How do you grip a protein surface where greasy side chains sit right beside charged ones? That is the problem posed by this MarR family winged helix-turn-helix transcriptional regulator from Clostridium. The site mixes phenylalanines, leucines and methionines with lysines, arginines and a polar loop, and our binder is a 72-residue helical miniprotein. All the structures and effects below come from a computational model, so they are plausible predictions that no experiment has checked.

The target sequence: MRKIYSKEDQELYDELRRMMKGHFRKSRAVLEKYNLYAGQPPLLFLLMKEEGRRQKDIAKALNIQAATVTVTVKRLEKAGFVEKREDEKDKRISRLYLTDQGRDACINVREAMDNINMKAFNVLTEDEKIVFRNLTKKINNCAENEK

The starting binder: MSEERKELYRELKRAFGDNINRLQNEVERMKREGASEEEIEEVKEERDEEQLMLMPVLLGLWDEDDEDVFDQ

Folding the sequences together gives this model.
């Protein structure tokens, strides 16, 4: 059984969906330019903040399954963005570090992402930003109360 | 960044991580059950979108120099 929405509500939903898909498309294009996939930047940013983490500590910090981190690390290592080093005190422990290429990728992706986000709202006046924020808060408060 | 905003960002980080884990589990289940490549790719794309949403949250928390966020 198919739900029928008002034309106005359907158009609002379509615009929101279009806005988010546009954001994702731009973000993917940035990542492709630097030979990265969607799951890789969070790990790189974590290492940029503090290198030398173990994979299990990365999984905990990102709240992401260890198996997913293992696959991501393997791909990043093969691509030359990260490297493993033995712990000085316990050589059975591997710790992850950024390569120079990995650090450059972090900086470039961060700058490109900041530019995308800045441009997203630059076409709005300050009054329009206030209205938009209040409207989105109103919608979000309604959704939270339905839990 | 105010404490209220930091709390929001910590909640978002947790929520996106939970969503990523859920979607990855679904991909693995679909592979075991023999779902089509097209069906699996749709779920992977949703997972990737959650990961793209996580990225600016981490950058926002990082700019606040709040090391506790990465350890929690």
């Amino acid at each position: 059984m198919r739900k029928i929405y008002s034309k106005e509500d359907q158009e609002l939903y379509d615009e929101l969906r279009r806005m988010m898909k546009g954001h994702f498309r731009k973000s993917r294009a940035v990542l492709e330019k630097y030979n990265l996939y969607a799951g890789q930047p969070p790990l790189l940013f974590l290492l940029m903040k503090e290198e030398g983490r173990r994979q299990k500590d990365i999984a905990k910090a990102l709240n992401i399954q260890a198996a997913t981190v293992t696959v991501t690390v393997k791909r990043l290592e093969k691509a030359g963005f990260v490297e493993k080093r033995e712990d000085e005190k316990d050589k059975r422990i591997s710790r992850l570090y950024l390569t120079d290429q990995g650090r450059d990728a972090c900086i470039n992706v961060r700058e490109a992402m900041d530019n995308i986000n800045m441009k997203a709202f630059n076409v709005l006046t300050e009054d329009e930003k206030i209205v938009f924020r209040n409207l989105t808060k109103k919608i979000n408060n309604c959704a939270e109360n339905e839990k | 960044m105010s404490e209220e905003r930091k709390e929001l960002y910590r909640e978002l980080k947790r929520a996106f991580g939970d969503n990523i884990n859920r979607l990855q589990n679904e991909v693995e289940r679909m592979k075991r059950e023999g779902a089509s490549e097209e069906e699996i790719e749709e779920v992977k794309e949703e997972r990737d979108e959650e990961q793209l949403m996580l990225m600016p949250v981490l950058l926002g928390l990082w700019d606040e120099d709040d090391e506790d966020v990465f350890d929690q």

Each trial alters the template, meaning the best binder so far. Changes always refer to the binder, and the residues they touch belong to the target.

Q: Binder D63, in the second helix, forms a salt bridge with target R110. What is D63N likely to do to binding?

A: Likely nothing, and the template stays. The asparagine hydrogen-bonds to R110 instead, which suggests that a neutral polar partner serves about as well as a charged one.

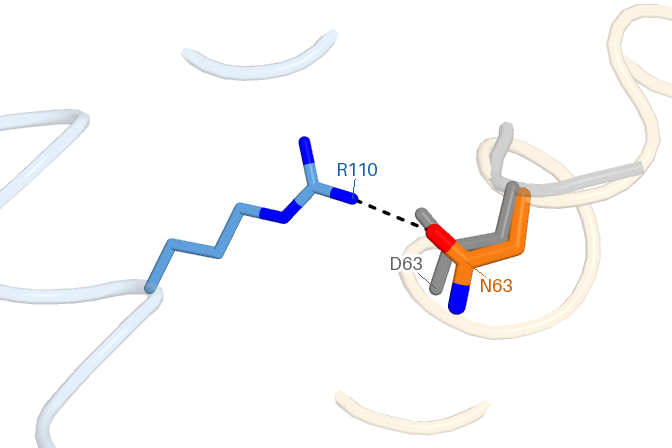
D63N beside target R110, with the old side chain in gray, the new one in orange and target residues in blue. The close-ups each come from a single predicted structure, whose polar contacts are dashed; the discussion ignores those that don't recur across predictions.

Q: Binder M53 rests against target M20 and F24, while F70, in the third helix, meets L46 and K49. Is binding gained or reduced with M53F/F70Y?

A: Reduced, in the prediction. The model cannot place this variant reliably. Both side chains grow and may crowd the interface, but neither can be blamed alone.

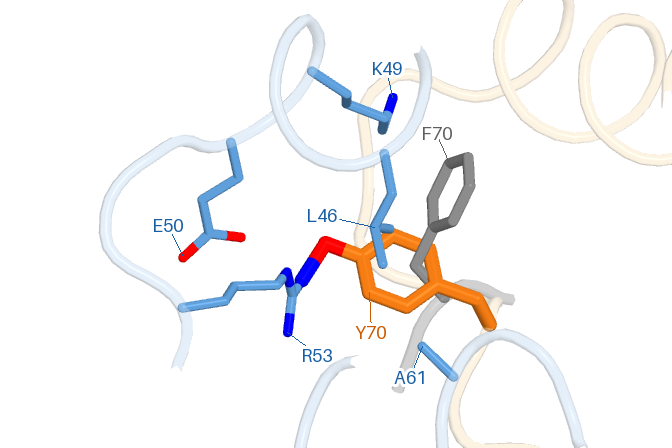
F70Y with target L46, K49, E50, R53 and A61.

Q: Binder D48 pairs with target R28 and touches A38, and E49 pairs with K21 and touches F24. I'm tempted to drop D48Y/E49Y from the panel. Would that mean missing a better binder?

A: No, drop it, as predicted binding declines. No dependable bound arrangement emerges. Trading both acids for bulky rings probably leaves the target's positive charges without good partners.

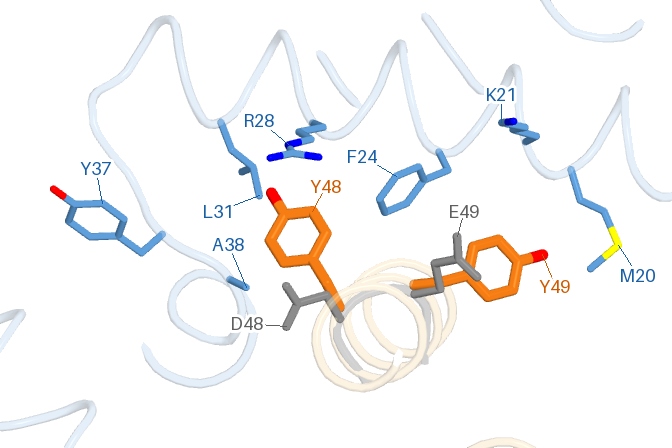
D48Y/E49Y with target residues including K21, F24, R28 and A38.

Q: In the first helix, binder N21 hydrogen-bonds to the backbone of target N63 and Q65 and lies against I64 and Q65. Is N21Q a poorer binder than the template?

A: Yes, it is predicted to be far poorer, with no trustworthy placement. Glutamine offers the same amide one carbon farther out. Backbone partners have little freedom to adjust, so the extra reach probably spoils the hydrogen-bond geometry.

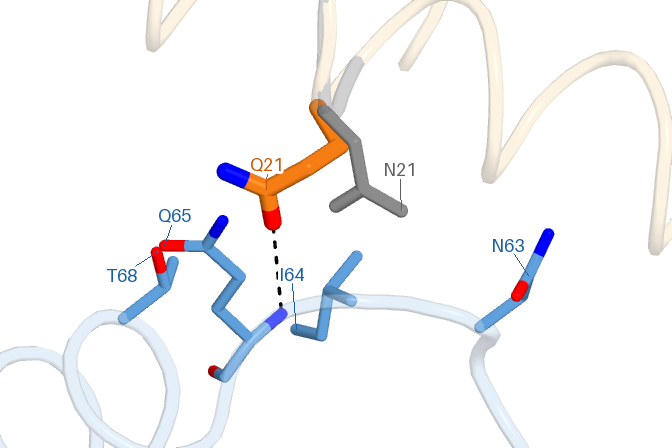
N21Q with target N63, I64, Q65 and T68.

Q: Binder E49 pairs with target K21, and L59 sits against F45 and R110. Does E49R/L59E make the association less stable?

A: Yes, much less stable in the model, which finds no convincing complex. One change puts a positive charge near a lysine, and the other puts an acid against an aromatic ring. Either could be costly.

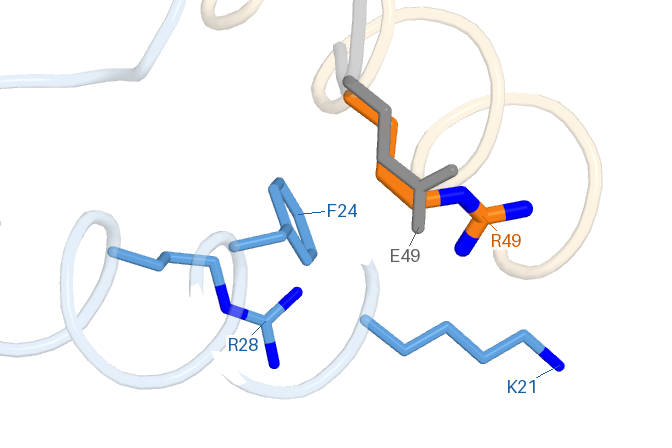
E49R with target K21, F24 and R28.

Q: Binder D63 has its salt bridge to target R110, while E67, in the third helix, only grazes K49. Does D63N/E67M hurt binding?

A: No, it is predicted to help, and this becomes the template. M67 settles against target F45, L46 and K49, and binder N63 hydrogen-bonds to R110 and D114. Binder L58 and W62 also gain contact with F45, though D48 loses its salt bridge. Since D63N alone made no difference, the likely driver is methionine covering a greasy patch that glutamate could not use.

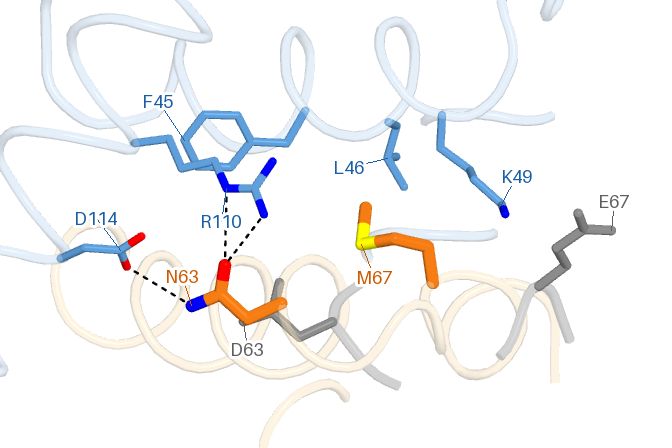
D63N/E67M with target F45, L46, K49, R110 and D114, the old binder overlaid on the new pose.

Q: Binder P56, inside the second helix, just brushes target H23. What is P56Q likely to do to binding?

A: Likely enhance it a great deal, so the template takes on Q56. The glutamine lies against target H23 and hydrogen-bonds to N117, although some salt bridges elsewhere lapse. Proline also lacks the backbone NH that a helix relies on, so removing it may steady this central helix.

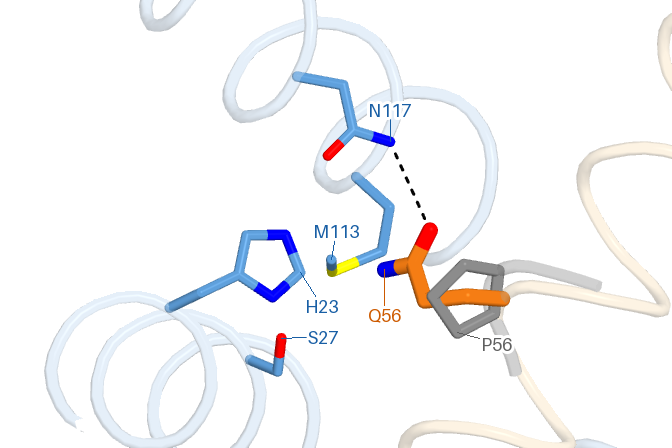
P56Q with target H23, S27, M113 and N117.

Q: Binder R14 hydrogen-bonds to target N63 through its own backbone. Is binding gained or reduced with R14T?

A: Neither. Predicted binding is unchanged, and the template keeps R14. Threonine makes the same backbone bond, which is presumably why the side chain matters little.

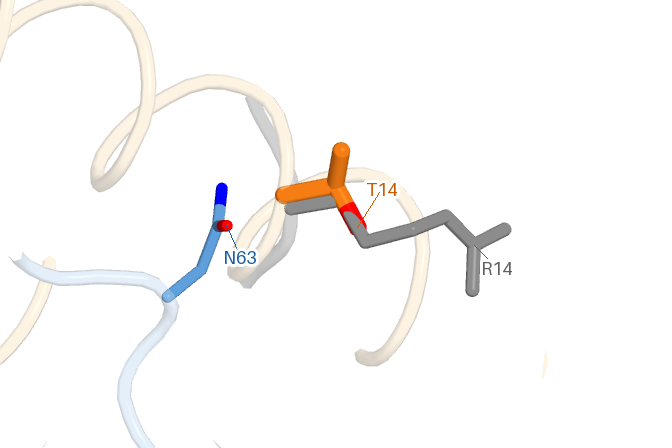
R14T beside target N63.

Q: Binder M53 still leans on target M20 and F24. Would leaving M53Y off the panel mean missing a better binder?

A: No, predicted binding falls sharply. The tyrosine finds no lasting contact, the binder shifts, and interactions with target R28, F45 and D114 are lost. As the earlier variant containing M53F also hinted, this spot seems to suit a flexible chain better than a rigid ring.

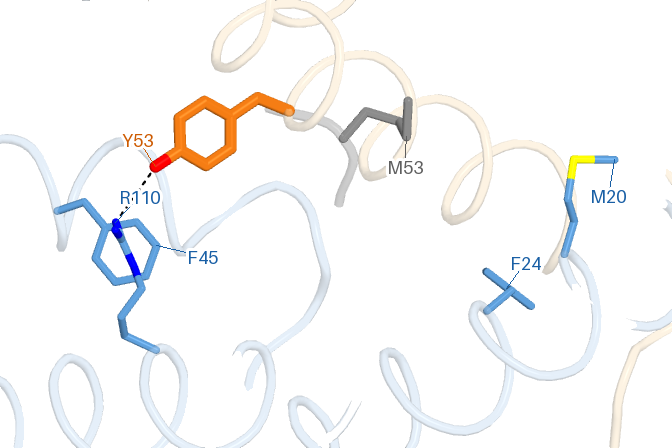
M53Y with target M20, F24, F45 and R110.

Q: Binder W62 spans target F45, M48, C106 and R110. Is W62Y a poorer binder than the template?

A: Yes, poorer by prediction. Tyrosine keeps M48 and R110 but no longer reaches F45 or C106, and binder L58 and M67 also let go of F45. Tryptophan's broader ring apparently holds this cluster together.

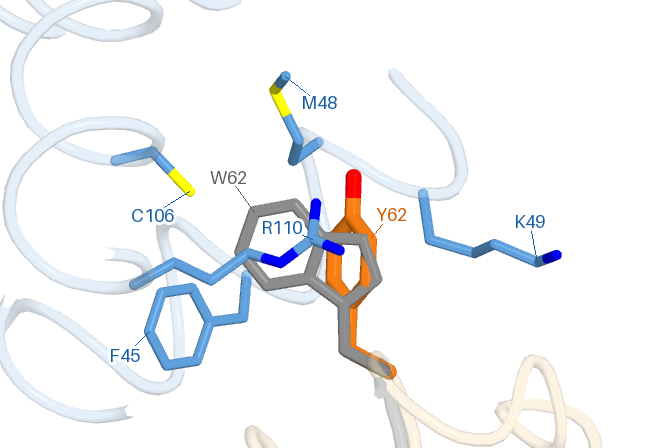
W62Y with target F45, M48, K49, C106 and R110.

Q: Binder L54 touches target P42, and F70 now lies against L46, A61 and L62. Does L54D/F70L make the association less stable?

A: Yes, the modelled association is far less stable, and the binder's position becomes uncertain. Burying an aspartate against proline would be expensive, but this trial cannot separate that from the loss of the phenyl ring.

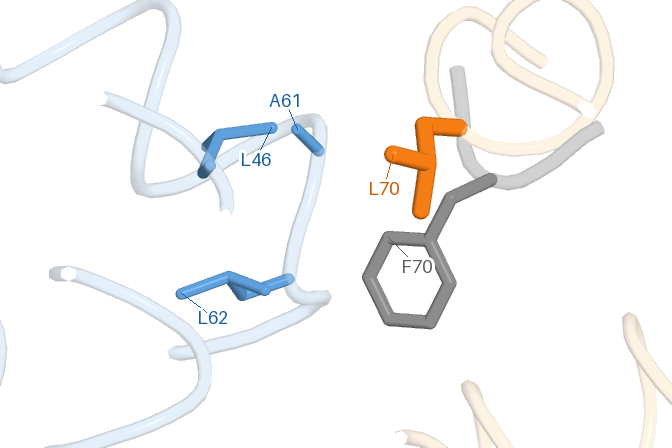
F70L with target L46, A61 and L62.

Q: Binder G17, in the first helix, makes only glancing contact with target L62, N63 and I64. Does G17Y hurt binding?

A: Yes, badly, according to the model. Tyrosine presses against those same residues, but binder R14 and D18 lose their hydrogen bonds to target N63, and I20 leaves I64. Glycine's small size probably lets the helix sit close to this loop.

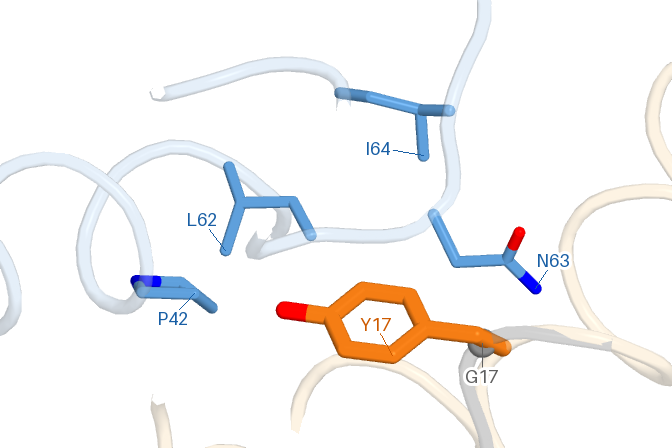
G17Y with target P42, L62, N63 and I64.

Q: In the template, binder E49 touches target F24 and pairs with R28, while L58 meets P42 and F45. What is E49G/L58Q likely to do to binding?

A: Likely diminish it. Glycine gives up the salt bridge and hardly reaches F24. Glutamine keeps the leucine's neighbours but brings a polar group among them, and binder M67 slips off F45. Both changes could contribute.

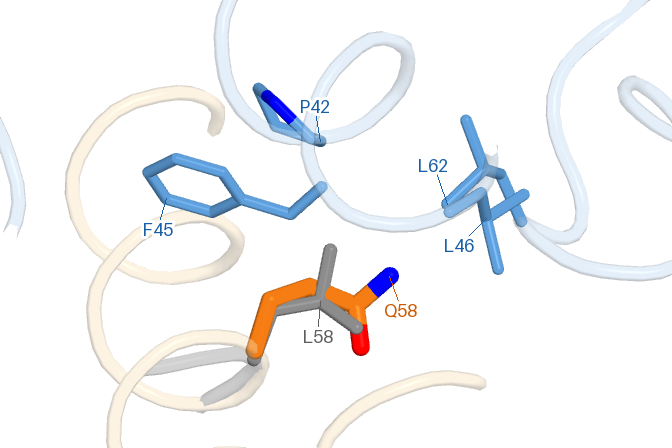
L58Q with target P42, F45, L46 and L62.

Q: Binder E45, in the second helix, only skims target R28. Is binding gained or reduced with E45W?

A: Neither, as computed, so the template stands. Tryptophan does lie against R28, but the added contact brings no clear benefit, perhaps because it is at the edge of the site.

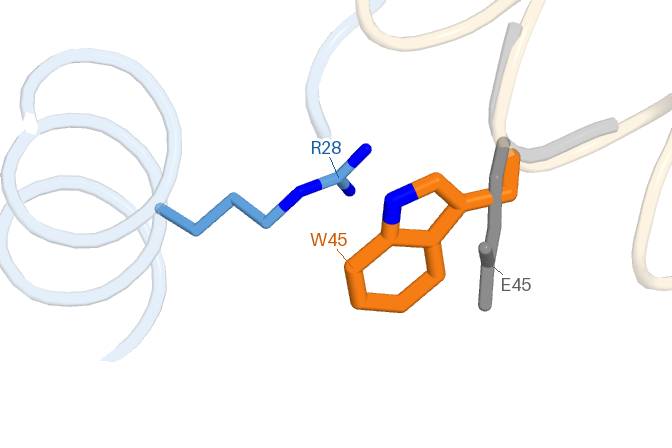
E45W beside target R28.

Q: Binder E49 sits by target F24 and R28. If I skip E49R on its own, am I missing a better binder?

A: No, binding is expected to drop steeply, and no reliable complex forms in the model. Arginine would face target K21 and R28, so repulsion is the likely cause. Every variant that gave up this glutamate has fared worse, and here it is the only change.

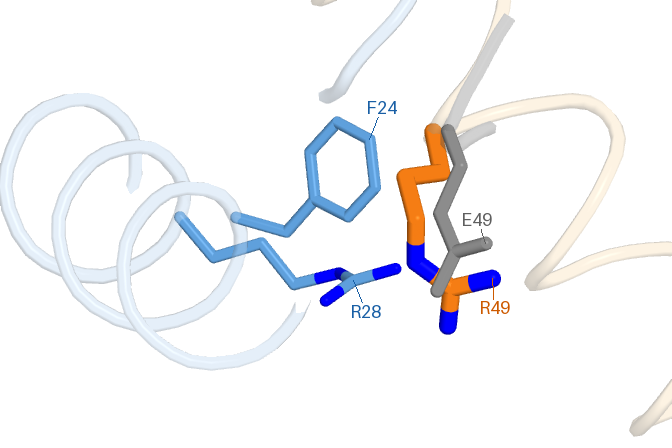
E49R with target F24 and R28, the variant overlaid on the earlier design's pose.

Q: Binder F70 contacts target L46, A61 and L62. Is F70L alone a poorer binder than the template?

A: No, it is predicted to be better, and it becomes the template. Leucine itself only brushes L46 and A61, but binder K13 gains target L62, L54 gains I64, and M55 gains L31. The smaller side chain may let the rest of the binder seat more closely. This also points to L54D as the trouble in L54D/F70L.

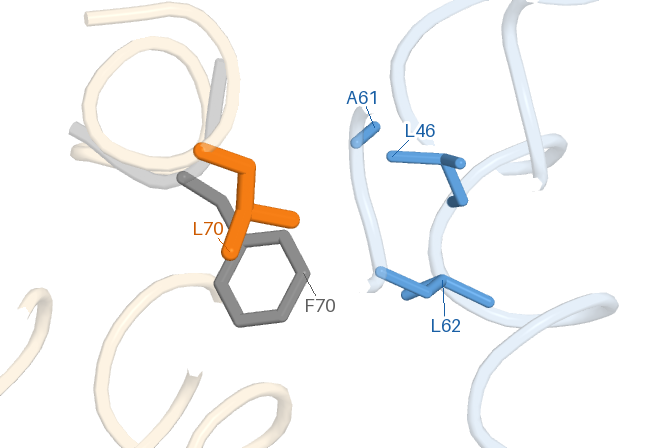
F70L with target L46, A61 and L62.

The best design overall carries P56Q/D63N/E67M/F70L. It is predicted to bind far better than the start, and its interface is modelled with confidence.

The final binder: MSEERKELYRELKRAFGDNINRLQNEVERMKREGASEEEIEEVKEERDEEQLMLMQVLLGLWNEDDMDVLDQ

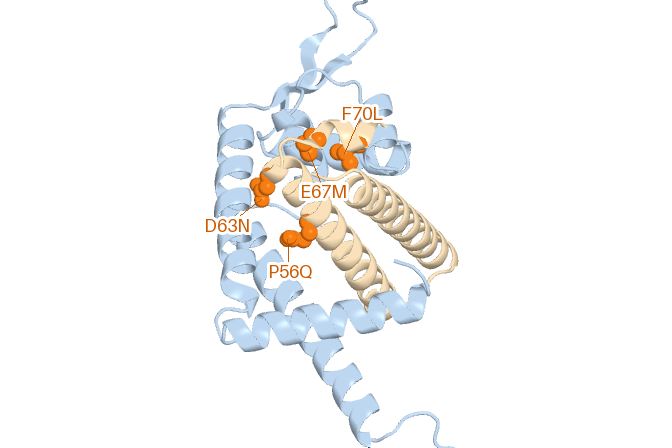
The final complex, with the target in pale blue, the binder in pale orange and the side chains that differ from the start as orange spheres.

So what does this target want? The predictions favor a greasy core along the binder's second helix, with flexible M53 against target M20 and F24, and L54, M55, L58 and L59 around P42 and F45. Broad W62 and the third helix's M67 complete the cover over F45, while position 70 does better with leucine than phenylalanine.

Around that core, they favor well-fitted polar groups. Binder Q56 reaches target H23 and N117, acidic E49 faces K21 and R28, and position 63 takes aspartate or asparagine beside R110. Against the target's loop from N63 to Q65, the binder does best with tiny G17 and the short amide of N21. Binder positions 14 and 45 appear more forgiving.

The things to avoid, on these predictions, are proline at binder position 56, aromatic rings at 17 or 53, a longer amide at 21, a smaller ring at 62, a positive charge at 49 and, probably, an acid at 54.